# A nanobody interface on a thioredoxin-like domain

A phenylalanine in a surface loop anchors this site on a thioredoxin-like fold domain-containing protein from Paenibacillaceae. Hydrophobic side chains flank it, and a cysteine-bearing loop lies nearby. All structures and outcomes described here come from computation, and none has been checked by experiment.

Target sequence: MLIEVVTAGPGCSICEKALKAVSQVALEYPQIETQELHVVDQFERLQELGIFSAGAILINRKVEFTSLPSLSKLRERVQDLLNT

Starting nanobody: EVQLVESGGGVVQPGGSLRLSCAASGSDYTPNFMAWYRQAPGKQRELVALITSSGSTGSADSVKGRFTISRVNAKDTVYLQMNSLRPEDTALYYCYMNAERDGTNAEYWGQGTLVTVSS

In silico complex, binder last:
Amino acid sequence: MLIEVVTAGPGCSICEKALKAVSQVALEYPQIETQELHVVDQFERLQELGIFSAGAILINRKVEFTSLPSLSKLRERVQDLLNT
Amino acid sequence: EVQLVESGGGVVQPGGSLRLSCAASGSDYTPNFMAWYRQAPGKQRELVALITSSGSTGSADSVKGRFTISRVNAKDTVYLQMNSLRPEDTALYYCYMNAERDGTNAEYWGQGTLVTVSS
């Protein structure tokens, strides 16, 4: 399972919160890989997504959250996707 | 309330130049990045160029070397310098700002400025 967070560089508070939440869930499941989609470094990938927000969370290359979820909501969604 | 005001659109011949500007007004927000999108008639809106709050920039391959995004010193004003314009650059150009407001993500759009490149 791949979880990606859209980031905009230093000073993005929403990005930091999203990264922290994703990291915490990833510690619970060894099959989870995480990476950042920095809006400049991954410009072509983000161009394909169209309109996007800093701190958005993608799971298996699909946008799952456009606003910051609670940790329990994130964990619940990850568990649901792992059970399919 | 936050508003984005674009200006600088117009009619220009192929090979010409225009500079678009976008000024953000209002208070109590923190920009994460600002961008220019464009929409040609009958086409989907596409990302053209992006600038982060730290000043890092990216642009679409179709405009690389011709368009430059920039901003003025920590102000919420961005520019798109468009050089070597082509008829296929004809579109309505939109300013976009992704920002944090009240601890949540917020998105703002300008109303657009029209760029027409014709011989």
């Amino acid at each position: 399972m791949l979880i990606e967070v859209v980031t905009a560089g230093p000073g993005c508070s929403i990005c930091e919160k999203a990264l922290k939440a994703v990291s915490q869930v990833a510690l619970e499941y060894p099959q989870i890989e995480t990476q950042e989609l920095h809006v400049v470094d991954q410009f072509e990938r983000l161009q394909e997504l169209g309109i996007f927000s800093a701190g958005a969370i993608l799971i298996n290359r699909k946008v799952e959250f456009t606003s910051l979820p609670s940790l329990s909501k994130l964990r619940e969604r990850v568990q649901d996707l792992l059970n399919t | 309330e936050v508003q984005l005001v674009e200006s600088g659109g117009g009619v220009v011949q192929p090979g010409g130049s225009l500079r678009l500007s976008c000024a953000a007004s209002g208070s109590d927000y923190t920009p994460n990045f600002m961008a220019w999108y464009r929409q040609a008639p009958g086409k989907q809106r596409e990302l053209v160029a992006l600038i982060t709050s730290s000043g890092s920039t990216g642009s679409a391959d179709s405009v690389k070397g011709r368009f430059t995004i920039s901003r003025v010193n920590a102000k919420d004003t961005v520019y798109l310098q468009m050089n070597s314009l082509r008829p296929e650059d004809t579109a309505l150009y939109y300013c976009y700002m992704n920002a944090e407001r009240d601890g949540t993500n917020a998105e703002y759009w300008g109303q657009g400025t029209l760029v027409t490149v014709s011989s």

Numbering is sequential along each chain rather than by an antibody scheme. Target residues are labelled as such, and all others belong to the nanobody. Initially, F33, L47 and L50 cover the patch formed by target V39, F43 and F52, while Y37 and W109 rest against target I51. Each candidate is compared with the parent, the best design up to that point.

## CDR2 and CDR3 around the hydrophobic patch

The first candidate combines G58Y and S59A in CDR2. G58 grazes target V40 and F43, and S59 only the latter. Predicted affinity decreases. Y58 packs against target F43, but L47 loses target Q47 and Y37 loses target I51, suggesting that the ring is accommodated at the framework's expense.

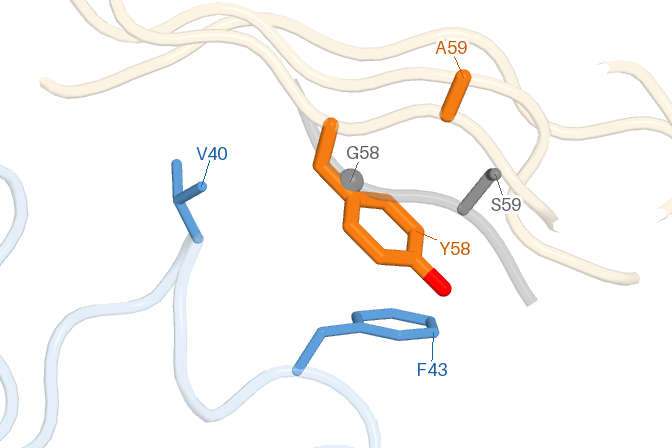
G58Y and S59A near target V40 and F43, with old side chains gray, new ones orange and target residues blue, as in all close-ups. Each close-up shows one of several predicted models, with close polar atoms joined by dashes; the text goes by what most predictions agree on, which may be fewer bonds.

P31V, N98F, T104I and E107Q come next. N98 lies against target S53 and hydrogen-bonds to the target A54 backbone, E107 bonds to target S53, T104 brushes target I14, and P31 has no stable partner. The set is predicted to weaken binding. Q107 retains its bond, but F98 can only pack, and N105 also loses its bond to target A54. Unpaired backbone groups may account for the cost.

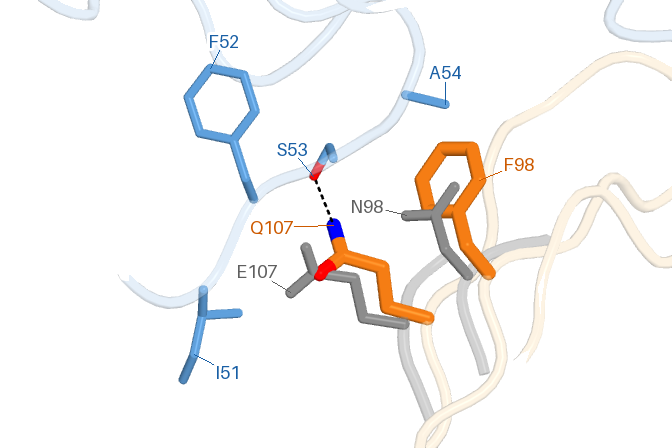
N98F and E107Q beside target I51, F52, S53 and A54.

T52V alters a threonine that skims target A8, V39 and V40, while E107D shortens the acid bonded to target S53. The pair is predicted to be tolerated, with essentially no change, and the parent stays. V52 packs on target A8 and V40, and D107 preserves the bond, so these conservative exchanges appear roughly equivalent to the originals.

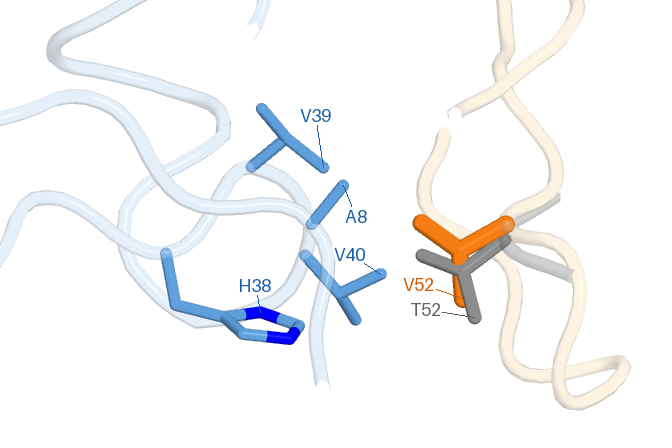
T52V among target A8, H38, V39 and V40.

## CDR1 and CDR3 at the cysteine loop

N32D replaces the CDR1 amide resting on target C12 and A54, and E107Q neutralizes the partner of target S53. Predicted affinity increases, and this candidate becomes the parent. D32 keeps the same neighbors, Q107 packs on the serine without bonding, and E100 gains hydrogen bonds to the backbone of target S13 and I14. These residues begin a helix, where free amide groups often suit carboxylates, although neither substitution can be credited alone.

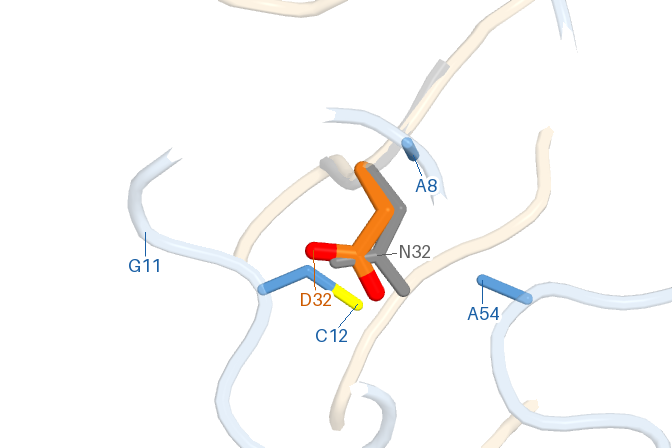
N32D with target A8, G11, C12 and A54.

E100D shortens the glutamate at that helix end, and N105V replaces an asparagine bonded to the target A54 backbone. Together they are predicted to be damaging. D100 bonds to target S13 but no longer to the backbone, V105 packs on target I14, and Y37 loses its bond to target G50. Aspartate may lack the necessary reach.

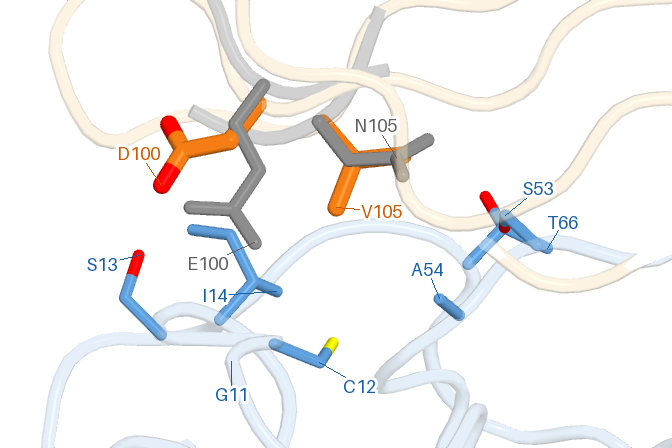
E100D and N105V near target C12, S13, I14 and A54.

The next candidate carries T52M, S56W, E100H and N105I. In the parent, T52 lightly contacts the region around target V39, S56 packs on target V40, and E100 and N105 make the backbone bonds just described. Predicted affinity falls sharply. No reliable complex emerges, so the combination of added bulk and lost polar groups is only a possible explanation.

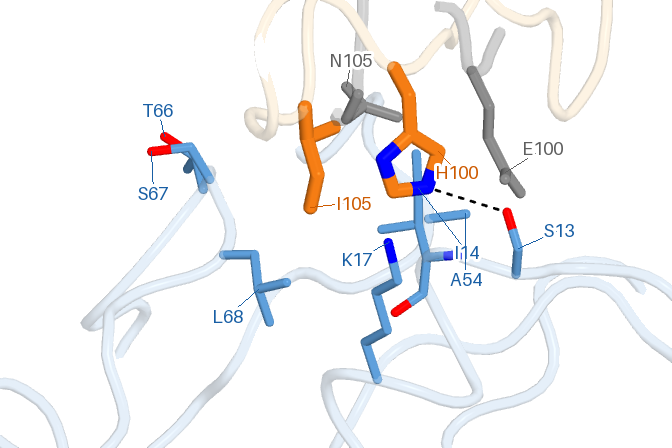
N105I and E100H near target S13, I14, K17 and A54.

T104L and N105G change adjacent CDR3 residues, one grazing target I14 and the other bonded to target A54. The pair is predicted to strengthen binding and is carried forward. L104 has no steady contact and G105 only brushes target I14, but the G103 backbone now bonds to target K17. Glycine may let the loop adopt a better path, making the former asparagine bond dispensable.

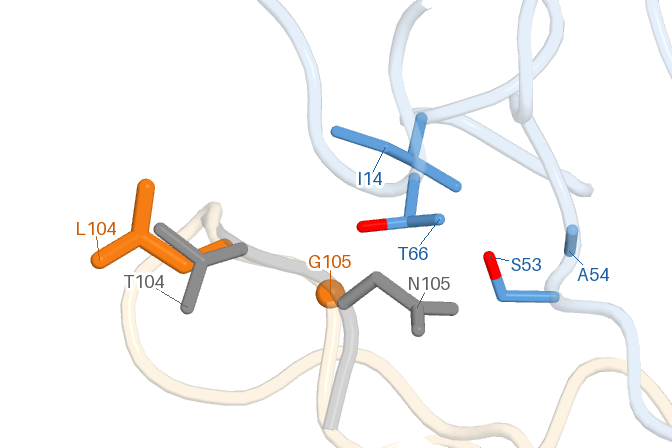
N105G and T104L beside target I14, S53, A54 and T66.

D32N restores the amide against target C12, while N98F replaces the residue bonded to the target A54 backbone. A large decrease in affinity is predicted. N32 still touches the cysteine, but F98 packs on target S53 and A54 without a hydrogen bond. F33 also loses target V39, and Y37 its bond to target G50, as though the ring disturbs the wider fit.

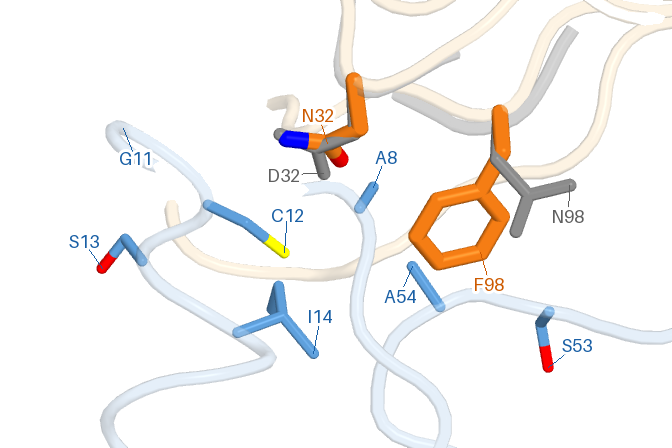
D32N and N98F with target C12, I14, S53 and A54.

## The CDR2 flank and the phenylalanine loop

P31V, S54D, G58N and R101V are introduced together. Of the original residues, only G58 reaches the target, lightly touching V40 and F43 there. The combination is predicted to be advantageous and becomes the parent. N58 packs on both and bonds to the target V40 backbone, D54 grazes target P10, and neither valine makes a lasting contact. N58 offers the clearest explanation, though its contribution is not isolated.

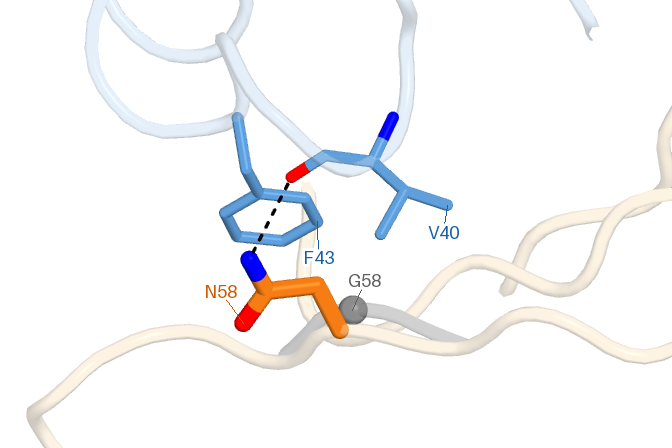
G58N against target V40 and F43.

N98W enlarges the partner of the target A54 backbone, and Q107N shortens the side chain lying on target S53. These substitutions are predicted to weaken binding greatly. W98 packs without the backbone bond, N107 loses contact, and F33 separates from target V39 and A54. An indole is probably too bulky beside this loop.

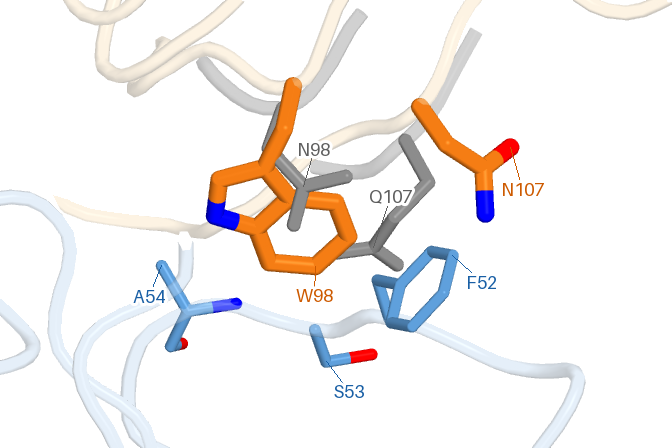
N98W and Q107N along target F52, S53 and A54.

D32N, at the contact with target C12, is next paired with L50M, at the leucine covering target V39, F43 and F52. Predicted affinity decreases markedly. M50 keeps the same partners, but N32 trades target C12 for A54, and F33, Y37 and N58 each lose some packing. Either the missing charge or the more flexible methionine could be responsible.

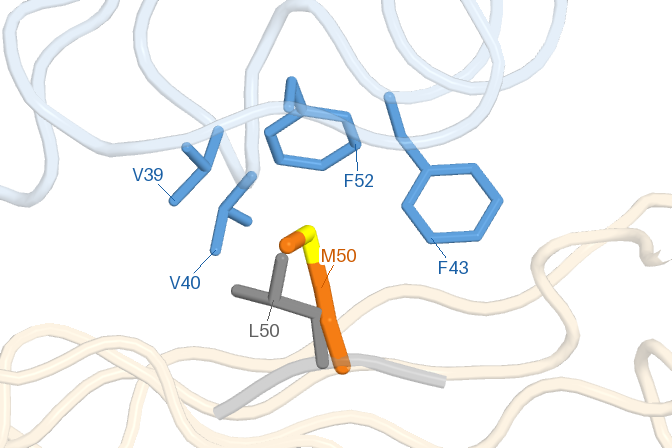
L50M facing target V39, V40, F43 and F52.

D32N and D54A remove the carboxylates that pack on target C12 and skim target P10, respectively. Binding is predicted to weaken. The new alanine has no stable contact, and N32 again moves to target A54, which F33 leaves. This recurring shift suggests that aspartate at position 32 helps to seat CDR1.

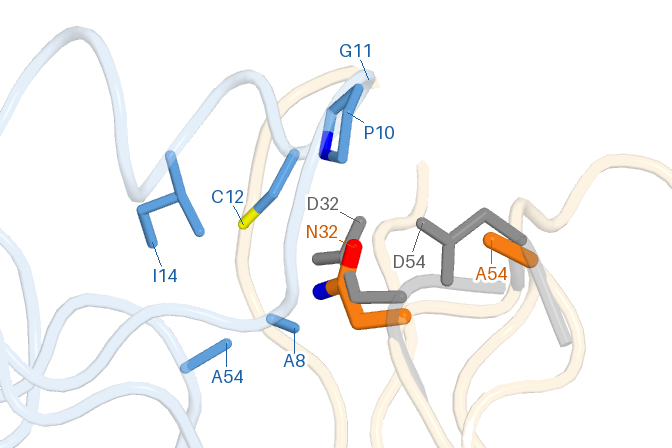
D32N and D54A near target P10, C12 and A54.

S56G removes a side chain resting on target V40, while N98E alters the partner of target S53 and A54. The candidate is predicted to be severely damaging. G56 barely reaches the valine, E98 packs without the backbone bond, and L50 loses target F52. A longer, charged side chain probably fits position 98 poorly, although the lost serine may contribute.

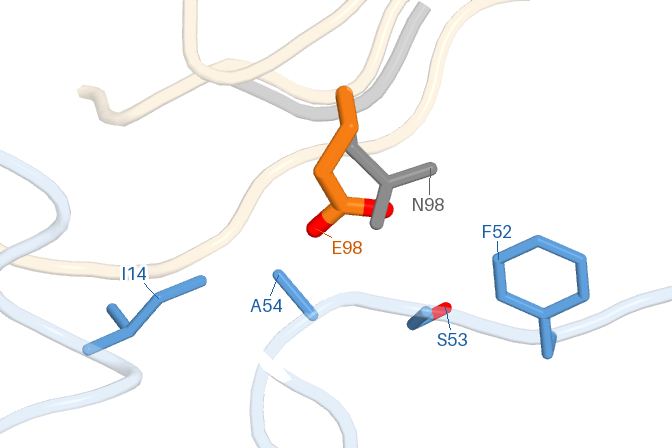
N98E beside target I14, F52, S53 and A54.

## Contacts around target C12 and F52

In the candidate with D28G, D32F, G105A and Q107E, the replaced residues are the noncontacting D28, D32 on target C12, G105 near target I14, and Q107 on target S53. Predicted affinity declines. F32 spreads across target C12, I14 and A54, while A105 and E107 make only glancing contacts. E100 loses target S13 and F33 loses target A54, so the ring may crowd its neighbors.

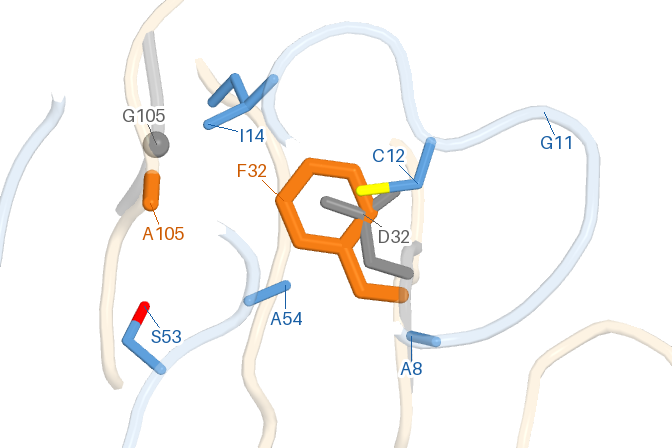
D32F and G105A with target C12, I14, S53 and A54.

Y96N and N98D change the residues bonded to the backbone of target F52 and A54, respectively. The pair is predicted to weaken binding. D98 retains its bond, but N96 makes no steady contact. Q107 picks up a bond to target F52, while Y37 loses target I51. The tyrosine's reach probably matters, though a cost from the new charge cannot be excluded.

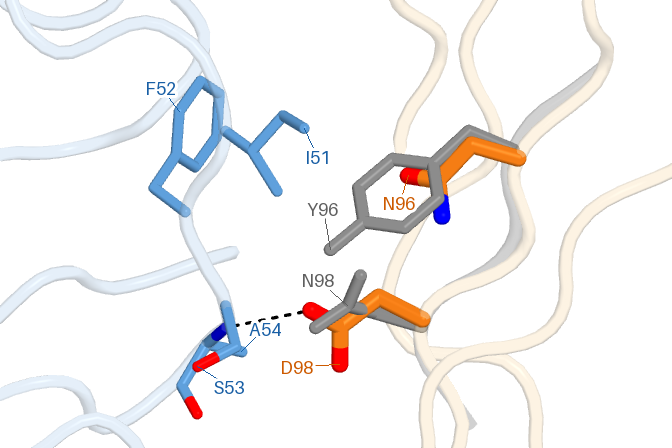
N98D and Y96N along target I51, F52, S53 and A54.

F33Y, T52D, S53P and Y96G are combined next. F33 covers target V39, F52 and A54, and Y96 bonds to the target F52 backbone. T52 skims target A8 and H38 to V40, and the nanobody's S53 brushes target P10. Predicted affinity drops steeply. The complex cannot be placed with confidence, perhaps because polar groups enter a hydrophobic patch just as the tyrosine is removed.

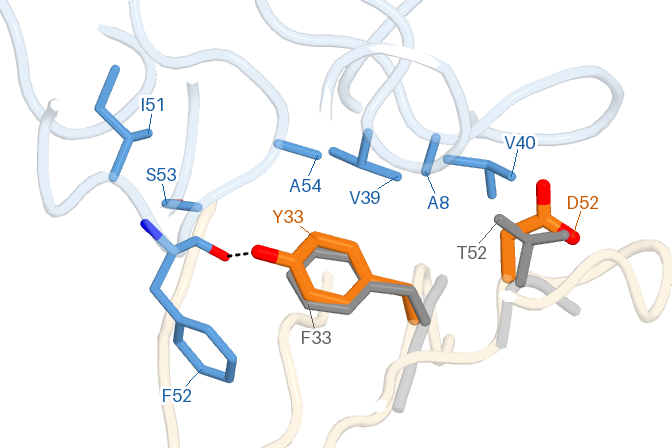
F33Y and T52D near target A8, V39, V40 and F52.

D32I, L50V, N58Y and Y96Q alter the contact with target C12, the leucine on the hydrophobic patch, and the bonds to the target V40 and F52 backbones. The set is predicted to be strongly damaging. I32 adds packing and Y58 bonds to target E44, but both backbone bonds disappear, V50 no longer reaches target F52, and E100 leaves target S13. The peripheral gains apparently cannot offset these losses.

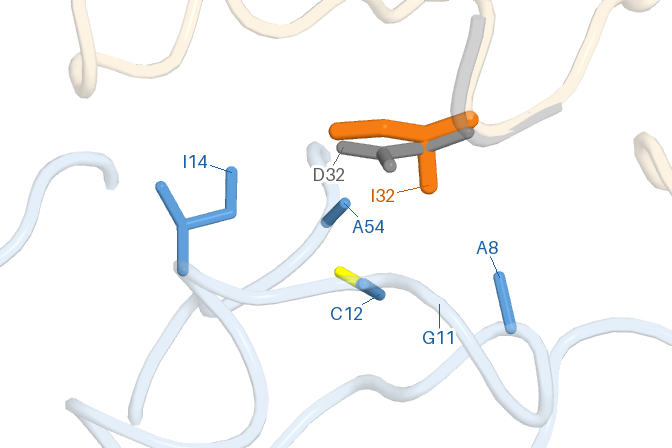
D32I with target A8, C12, I14 and A54.

## The assembled interface

The best design carries P31V, N32D, S54D, G58N, R101V, T104L, N105G and E107Q. Its modelled interface is confident, and its predicted affinity is far above that of the starting nanobody.

Final nanobody: EVQLVESGGGVVQPGGSLRLSCAASGSDYTVDFMAWYRQAPGKQRELVALITSDGSTNSADSVKGRFTISRVNAKDTVYLQMNSLRPEDTALYYCYMNAEVDGLGAQYWGQGTLVTVSS

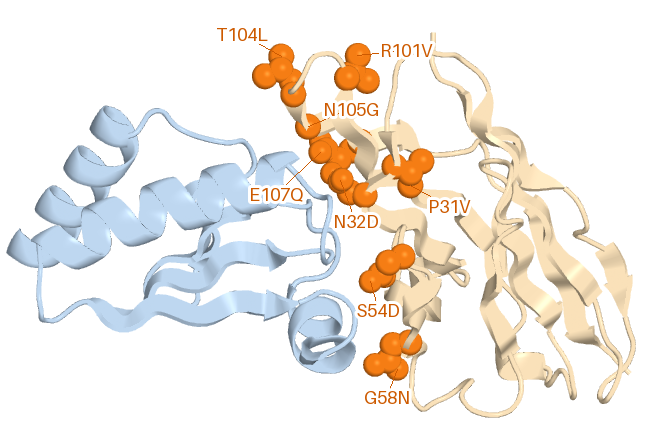
The final complex, with the target pale blue, the nanobody pale orange and side chains that differ from the start as orange spheres.

The predictions favor a hydrophobic center, with F33, L47 and L50 over target V39, F43 and F52, and Y37 and W109 against target I51. Around it, they favor polar side chains of the right length to meet target backbone: Y37 at target G50, N58 at target V40, Y96 at target F52, N98 at target A54, and E100 at target S13 and I14. Aspartate is preferred at position 32, with glutamine at 107 and a flexible glycine at 105 completing the best combination.

The predictions disfavor aromatic or longer side chains at 98, large hydrophobic ones at 32, tyrosine at 58, and replacement of L50, Y96 or E100. Because every substitution was made alongside others, these preferences are inferences from combinations. Across them, extra packing that displaces backbone hydrogen bonds generally lowers predicted affinity.